# Recognition of FliJ by a designed minibinder

FliJ from Periweissella beninensis is a protein of the flagellar export apparatus. The site considered here lay mainly on two helical segments, one near each end of its chain, where hydrophobic side chains were interspersed with charged ones. All structures and binding outcomes below were computed, and none was measured in an assay.

Target sequence: MQQFKFSLAKVHSYRIKVEAEKQRAYGQAQREITEQTMRIETLMAEKEQRRGYQPLTITQMKVQQRYLMALDSQIDDAYTTLQAQQAQVKVAFDELIMAQQERQVMDKLQEKQFAQYQLNLNREEQKQLDEMANRPKFVI

Starting binder, 93 residues: GKEIIEELIKDPDVPDSVVKQAAQDLLDSGELSQEEYLYYKKKFKKDGRVGDVSKNMFDHLLNLTEGFSEKQKLVVFKLFGLEEEYEEYKKSQ

Folding the sequences together gives this model.
Amino acid sequence: MQQFKFSLAKVHSYRIKVEAEKQRAYGQAQREITEQTMRIETLMAEKEQRRGYQPLTITQMKVQQRYLMALDSQIDDAYTTLQAQQAQVKVAFDELIMAQQERQVMDKLQEKQFAQYQLNLNREEQKQLDEMANRPKFVI
Amino acid sequence: GKEIIEELIKDPDVPDSVVKQAAQDLLDSGELSQEEYLYYKKKFKKDGRVGDVSKNMFDHLLNLTEGFSEKQKLVVFKLFGLEEEYEEYKKSQ
Repeated sequence: MQQFKFSLAKVHSYRIKVEAEKQRAYGQAQREITEQTMRIETLMAEKEQRRGYQPLTITQMKVQQRYLMALDSQIDDAYTTLQAQQAQVKVAFDELIMAQQERQVMDKLQEKQFAQYQLNLNREEQKQLDEMANRPKFVI
Repeated sequence: GKEIIEELIKDPDVPDSVVKQAAQDLLDSGELSQEEYLYYKKKFKKDGRVGDVSKNMFDHLLNLTEGFSEKQKLVVFKLFGLEEEYEEYKKSQ
């Protein structure tokens, strides 16, 4: 009996920790998307600013063209990274939902165990009251 | 994570099935390396815990899960490493 209660408590505590870890992983994945989106916006703004330059020489025109092509490459790479991060968020969310469901099942199991414990206490208390009621009334 | 499994392994009253499932979960989550998992697996098998402890755990879980949905029962028995025993039990009903 006590061995079983101890095992339930340890398994329940472990599932609480797993859920917390999955929640942190989901939160980190969300922050990474926000950071990457802001990086893309910064790169696009830099590209638009550089497009406004009017080169005065062929050398300046070649430098500007190479820089704009480099920005395009960085923007393309950033979008590829964002797609991977979006896939990671979906994976992290699914893992969190599964861990939450497993912890909720352990909550329900603990509630059942506590209800059985409470019922056993009430039965023991009633048994002792019945024994007292059967005792002789006149004790010296 | 890994501290909890060490507590579970040290306690002889914890069924082997619970320790096995916890180690598998940590391996699947990436919190335990394959080398660490194999270390615990070897230590677990050397302790030689008896199947009668698992039978008592199974009977207690069966009683406590009365009124649970079938999906919820499967989750409980999986989390305690007793999923195969539960499937066998259902076939005998």

Each mutant was made from the baseline, the best design up to that point, and compared with it.

## 1. D13L/F68E

Predicted affinity after D13L/F68E stood far below that of the baseline, and no reliable pose emerged. Binder Asp13 had only grazed the target, whereas Phe68 had rested against target Lys108, Leu109 and Lys112. Glutamate might complement the lysines but would poorly cover the leucine. This was a plausible cause, although the two replacements were not separated.

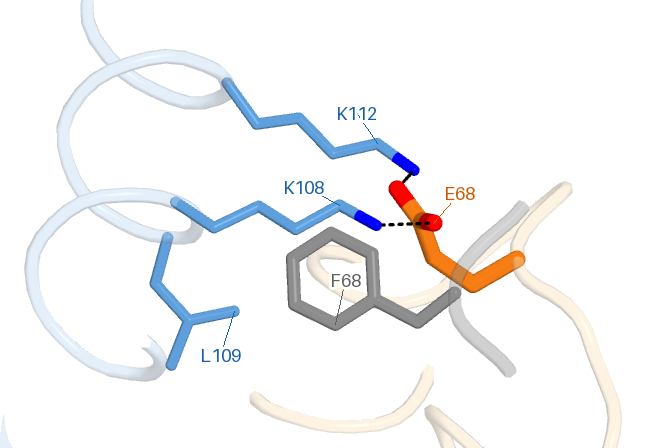
F68E beside target Lys108, Leu109 and Lys112, with the old side chain gray, the new one orange and target residues blue. Here and below, any dashes link polar atoms that lie close in one sampled model; the description keeps to bonds found in a majority of the models.

## 2. V75F

The modelled effect of V75F on binding was strongly detrimental. Val75, in the binder's fifth helix, had fitted against target Glu102 and Val105. The mutant could not be placed with confidence, suggesting that this space did not accommodate an aromatic ring.

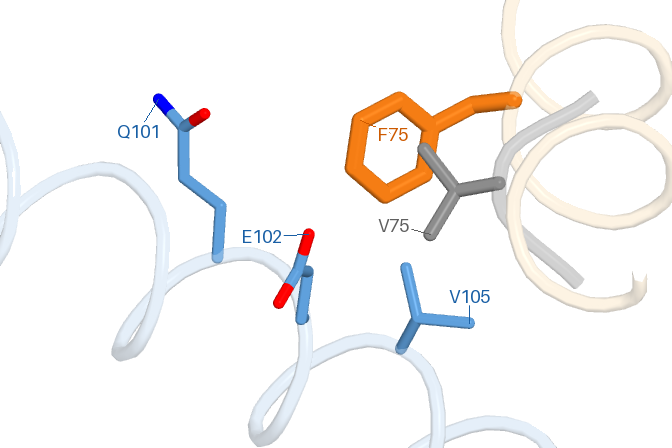
V75F with target Gln101, Glu102 and Val105.

## 3. Q72R/L79M

With Q72R/L79M, the binder was predicted to hold the target much less firmly, in no well-defined orientation. Binder Gln72 had hydrogen-bonded to target Lys108, and Leu79 had contacted target Arg15, Glu102 and Met106. Arginine could have repelled the lysine, or the longer methionine could have fitted badly.

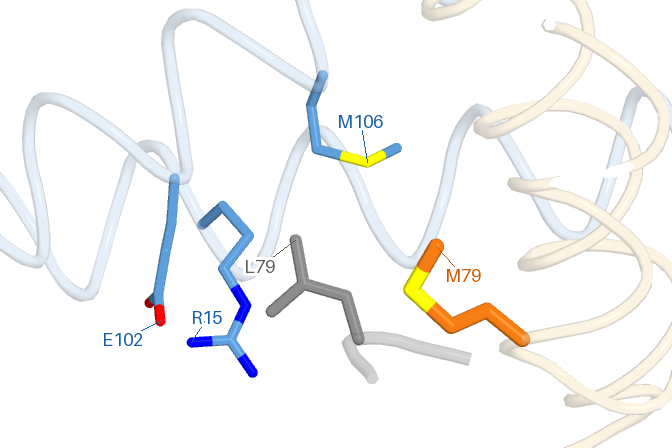
L79M superimposed on the baseline pose, with target Arg15, Glu102 and Met106.

## 4. P15M/L79P

P15M/L79P greatly worsened computed binding and left the pose uncertain. Pro15, in a binder loop, had lain against target Ser7, and methionine would have made that loop more flexible. At position 79, proline removed a backbone hydrogen-bond donor from the fifth helix, possibly distorting the surface presented to target Arg15, Glu102 and Met106.

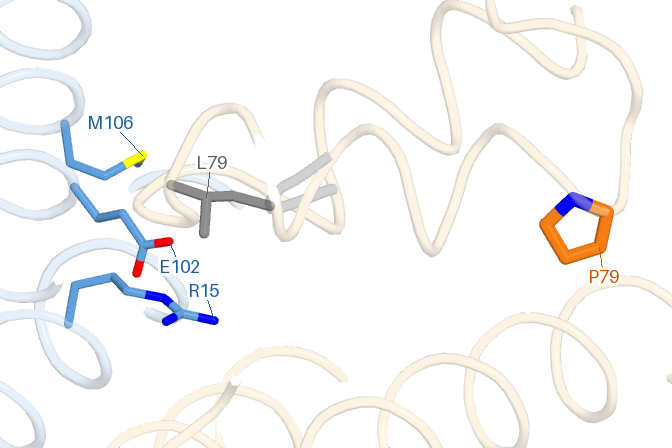
L79P superimposed on the baseline pose, with target Arg15, Glu102 and Met106.

## 5. L79V

L79V was evaluated for its effect on binding, and the prediction was favorable. Valine kept leucine's contacts with target Arg15 and Glu102 but no longer reached Met106, while binder Val76 gained contact with target Val105. The shorter side chain may have let the helix settle more closely. This gain came although binder Asn63 lost its hydrogen bond to target Gln116 and binder Asp25 approached the like-charged target Glu102. The mutant became the baseline.

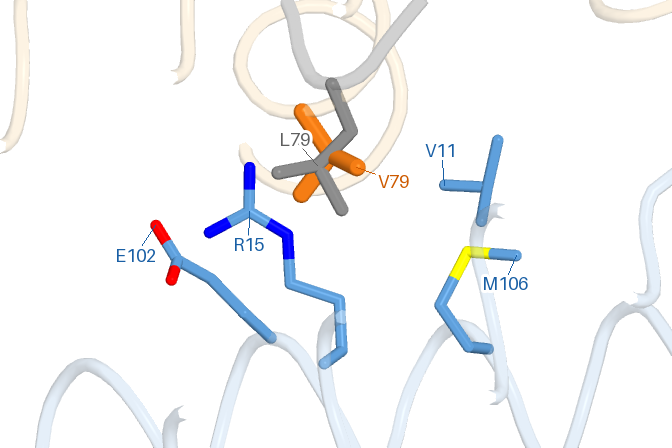
L79V with target Val11, Arg15, Glu102 and Met106.

## 6. D11K

In predicted binding, the D11K mutant fell far short of the baseline. Asp11, in a binder loop, had lain against target Lys10 and formed a salt bridge with it. Reversing the charge probably turned attraction into repulsion, and no credible complex was obtained.

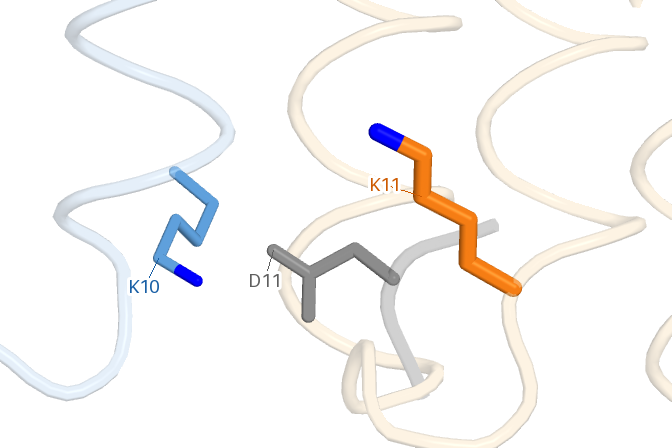
D11K superimposed on the baseline pose, with target Lys10.

## 7. E31Q/E66A

Computed affinity after E31Q/E66A lay well below that of the baseline. Binder Gln31 exchanged an unfavorable approach to target Glu21 for a hydrogen bond, but gave up a salt bridge to target Lys22. Ala66 retained the backbone hydrogen bond to target Lys112. Binder Gly1 and Ile4 also lost contact with target Glu21 and Lys17, respectively. Removing two negative charges near a lysine-rich site may have mattered, but these mixed changes did not clearly explain so large a decline.

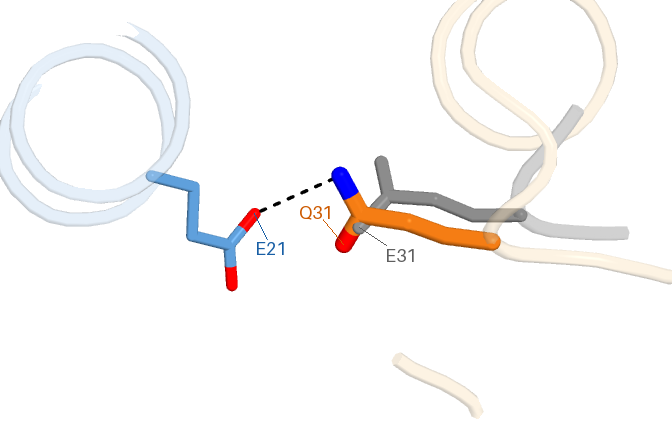
E31Q with target Glu21, the earlier binder superimposed on the mutant's pose.

## 8. F80Y

The predicted effect of F80Y was severely detrimental, with no dependable pose. Binder Phe80 had bridged both ends of the target, touching Leu8, Val11 and Met106. Tyrosine added only a hydroxyl group, which presumably found neither room nor a hydrogen-bonding partner in this nonpolar cluster.

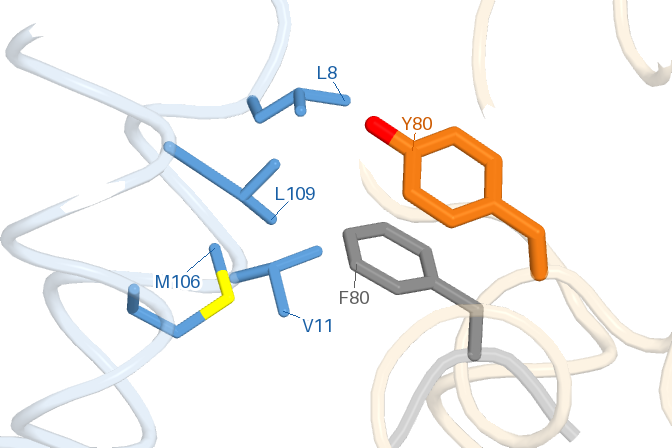
F80Y superimposed on the baseline pose, with target Leu8, Val11, Met106 and Leu109.

## 9. L64I

With L64I, the modelled binder held the target less firmly. In the fourth helix, isoleucine preserved leucine's contacts with target Leu109, Lys112 and Gln113, adding contact with Phe4 and a backbone hydrogen bond to Lys112. Elsewhere, binder Ile4 reached target Val18, but binder Asp25 lost its salt bridge to target Arg15. Branching nearer the backbone may have shifted the binder enough to outweigh the local gains.

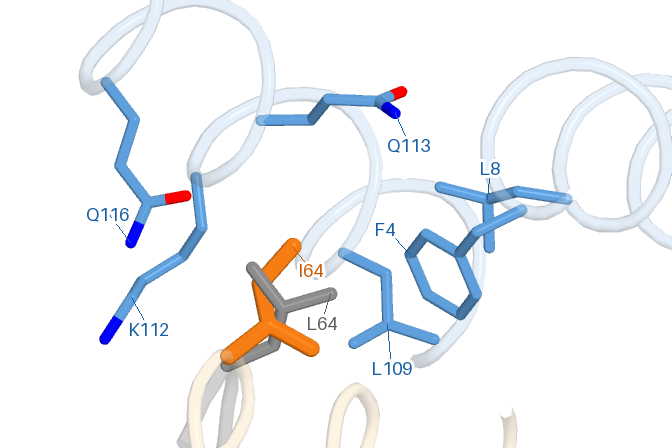
L64I with target Phe4, Leu8, Leu109, Lys112, Gln113 and Gln116.

## 10. L8M/K78P

L8M/K78P sharply worsened predicted binding, and the complex was poorly defined. Binder Leu8, in the first helix, had contacted target Tyr14, while binder Lys78 had formed a salt bridge with target Glu102. Proline removed that charge and probably disturbed the fifth helix, although the contribution of methionine remained unknown.

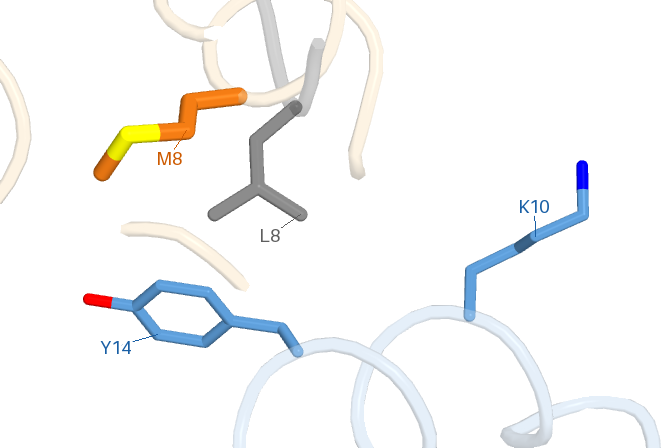
L8M superimposed on the baseline pose, with target Lys10 and Tyr14.

## 11. A22V

For A22V, the computed verdict on binding was unfavorable. Both alanine and valine, in the binder's second helix, lay against target Tyr14, so the added bulk gained no new partner. Binder Gly1 lost its backbone hydrogen bond to target Glu21. Crowding or valine's lower helix propensity may have contributed, as the contacts alone explained little.

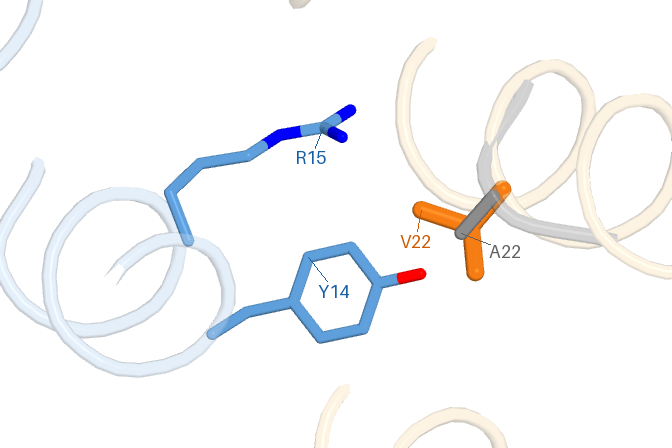
A22V with target Tyr14 and Arg15.

## 12. V76L/F80W

The V76L/F80W mutant greatly underperformed the baseline in predicted binding. Binder Val76 had contacted target Val105 and Leu109, one helical turn from Phe80 and its partners, target Leu8, Val11 and Met106. Both replacements added volume to the same face, and the absence of a reliable pose was consistent with overfilling.

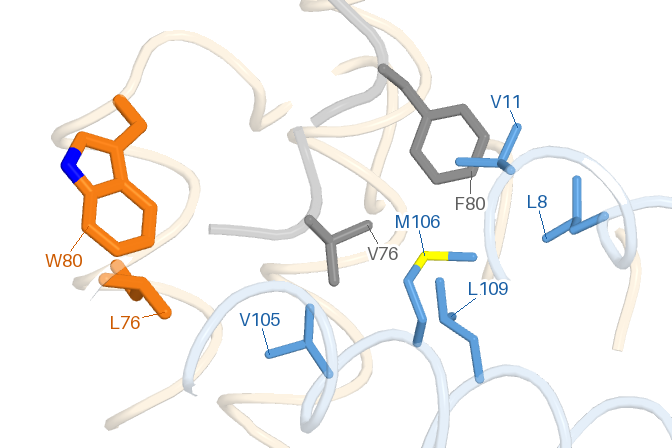
V76L/F80W superimposed on the baseline pose, with target Leu8, Val11, Val105, Met106 and Leu109.

## 13. D13L/L64V

Modelled affinity after D13L/L64V was far below that of the baseline, and the binder's placement was uncertain. Binder Asp13 had merely brushed target Lys10, whereas Leu64 had engaged target Leu109, Lys112 and Gln113. Valine branches like isoleucine and is shorter, so it may have fitted worse still. D13L, never tested alone, could also have contributed.

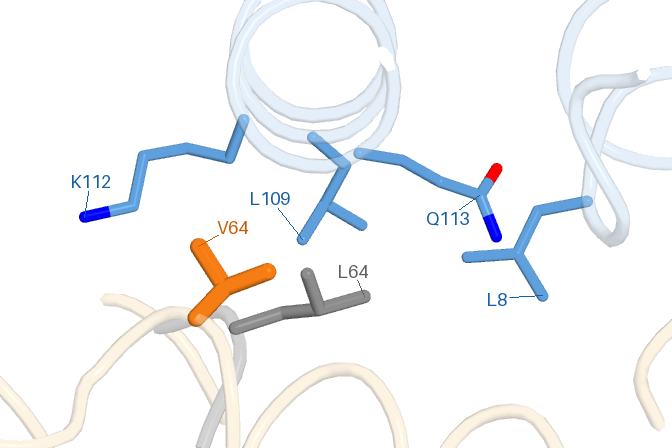
L64V superimposed on the baseline pose, with target Leu8, Leu109, Lys112 and Gln113.

## 14. D13N/D25E

The effect of D13N/D25E on predicted binding was favorable. Binder Asn13 turned a marginal contact into a hydrogen bond with the backbone of target Ser7. Glu25 kept the salt bridge to target Arg15, added a hydrogen bond to Tyr14 and no longer approached Glu102, probably thanks to its longer reach.

Binder Glu7 switched its salt bridge from target Lys17 to Lys10, and binder Val14 and Met57 gained contact with target Val11 and Leu8, respectively. Binder Gly1 and Glu31 lost their bonds to target Glu21 and Lys22. Neither replacement could be credited alone, and both entered the baseline.

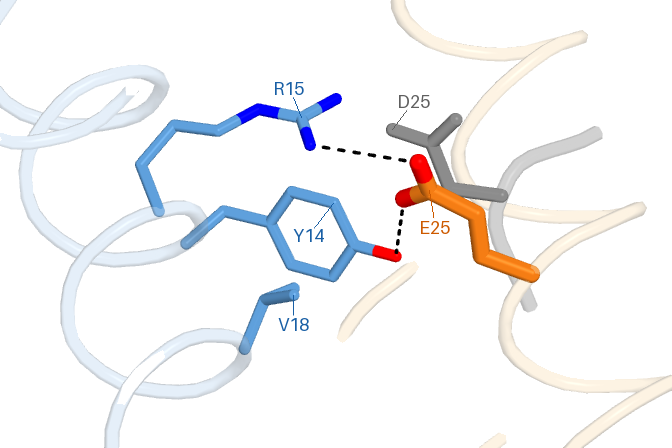
D25E with target Tyr14, Arg15 and Val18, the earlier binder superimposed on the mutant's pose.

## 15. L8T/E25V

With L8T/E25V, the binder was expected to hold the target far less firmly, and no convincing pose was found. Threonine offered less nonpolar surface than binder Leu8, which by then lay against target Lys10. Valine could reproduce neither of Glu25's polar bonds to target Tyr14 and Arg15. Either loss could have been responsible.

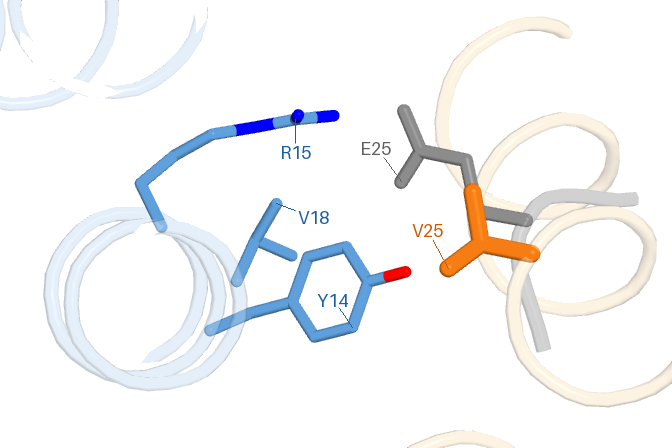
E25V superimposed on the baseline pose, with target Tyr14, Arg15 and Val18.

## 16. D11N/A22Q

D11N/A22Q markedly worsened modelled binding and gave no trustworthy pose. Binder Asp11 still touched target Lys10, though without its earlier salt bridge, and asparagine removed any remaining charge attraction. Glutamine at position 22 may have crowded target Tyr14, in keeping with the result for valine.

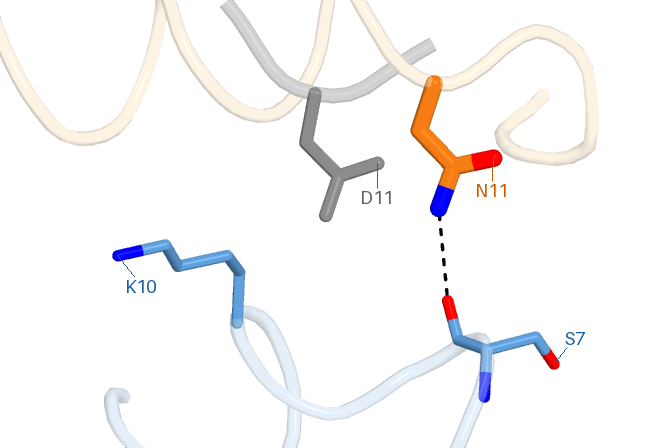
D11N with target Ser7 and Lys10.

## 17. E25K/L64P

The prediction for E25K/L64P was strongly unfavorable, with the binder's orientation unresolved. Lysine put a positive charge where binder Glu25 had paired with target Arg15. Proline removed Leu64's contact surface for target Leu109 and Gln113 and may have disrupted the fourth helix. Their effects could not be distinguished.

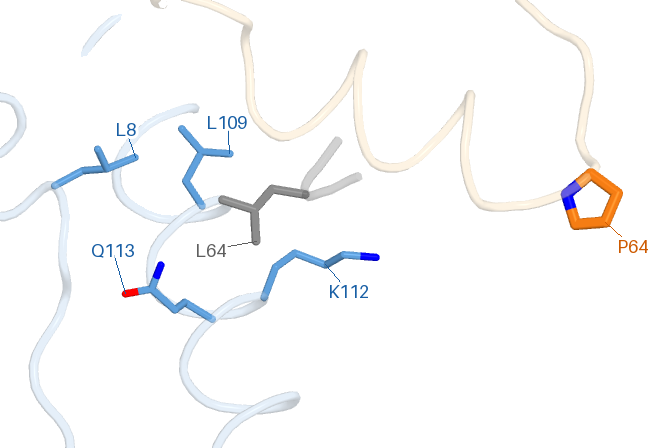
L64P superimposed on the baseline pose, with target Leu8, Leu109, Lys112 and Gln113.

## 18. E7Y

Computed binding of the E7Y mutant trailed the baseline by a wide margin. In the binder's first helix, tyrosine lay against target Lys10 and Ser13 but forfeited glutamate's salt bridge to Lys10. Binder Gln72 also lost its packing against target Lys108. Charge pairing here appeared to be worth more than added surface.

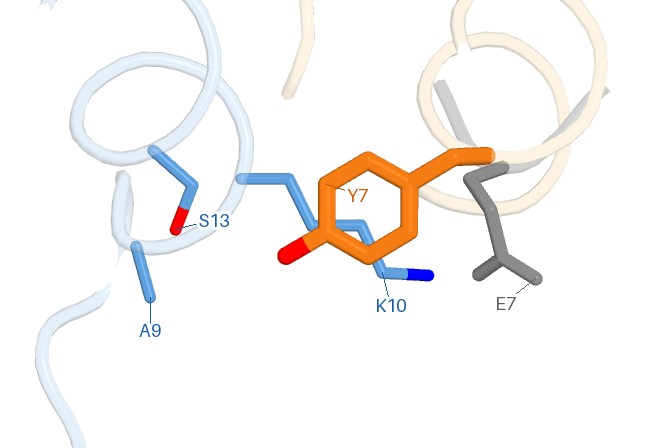
E7Y with target Ala9, Lys10 and Ser13.

## What the predictions favored

The best design, D13N/D25E/L79V, had a confidently modelled interface and far better predicted binding than the starting binder.

Final sequence: GKEIIEELIKDPNVPDSVVKQAAQELLDSGELSQEEYLYYKKKFKKDGRVGDVSKNMFDHLLNLTEGFSEKQKLVVFKVFGLEEEYEEYKKSQ

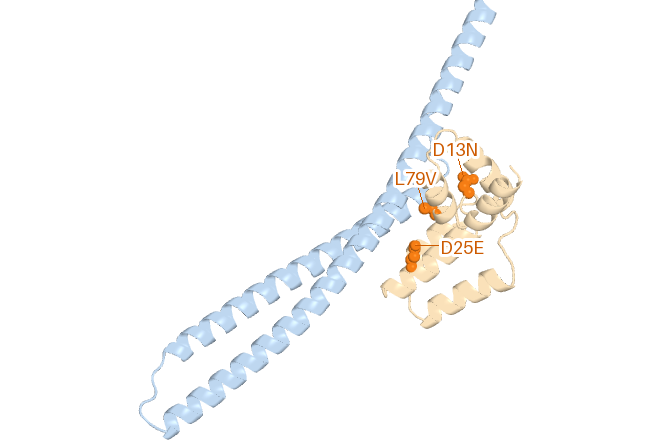
The final complex, with the target pale blue, the binder pale orange and side chains differing from the start shown as orange spheres.

The predictions favored a closely fitted nonpolar core. Binder Phe80 covered target Leu8, Val11 and Met106, while compact valines at 75, 76 and 79 lined target Arg15, Glu102, Val105 and Leu109. Binder Leu64 and Phe68 flanked target Leu109, and the small Ala22 suited target Tyr14.

Around this core, the models favored acidic binder residues at 7 and 11 near target Lys10, and glutamate at 25 for Arg15 and Tyr14, introduced together with asparagine at 13 for the Ser7 backbone. Binder Gln72 and Lys78 supplied polar partners for target Lys108 and Glu102.

Single replacements argued against an aromatic ring at binder position 75, a hydroxyl on Phe80, beta-branching at 22 or 64, lysine at 11 and tyrosine in place of Glu7. Prolines in the contacting helices and loss of the acid at 25 also appeared best avoided, although that evidence came only from double mutants.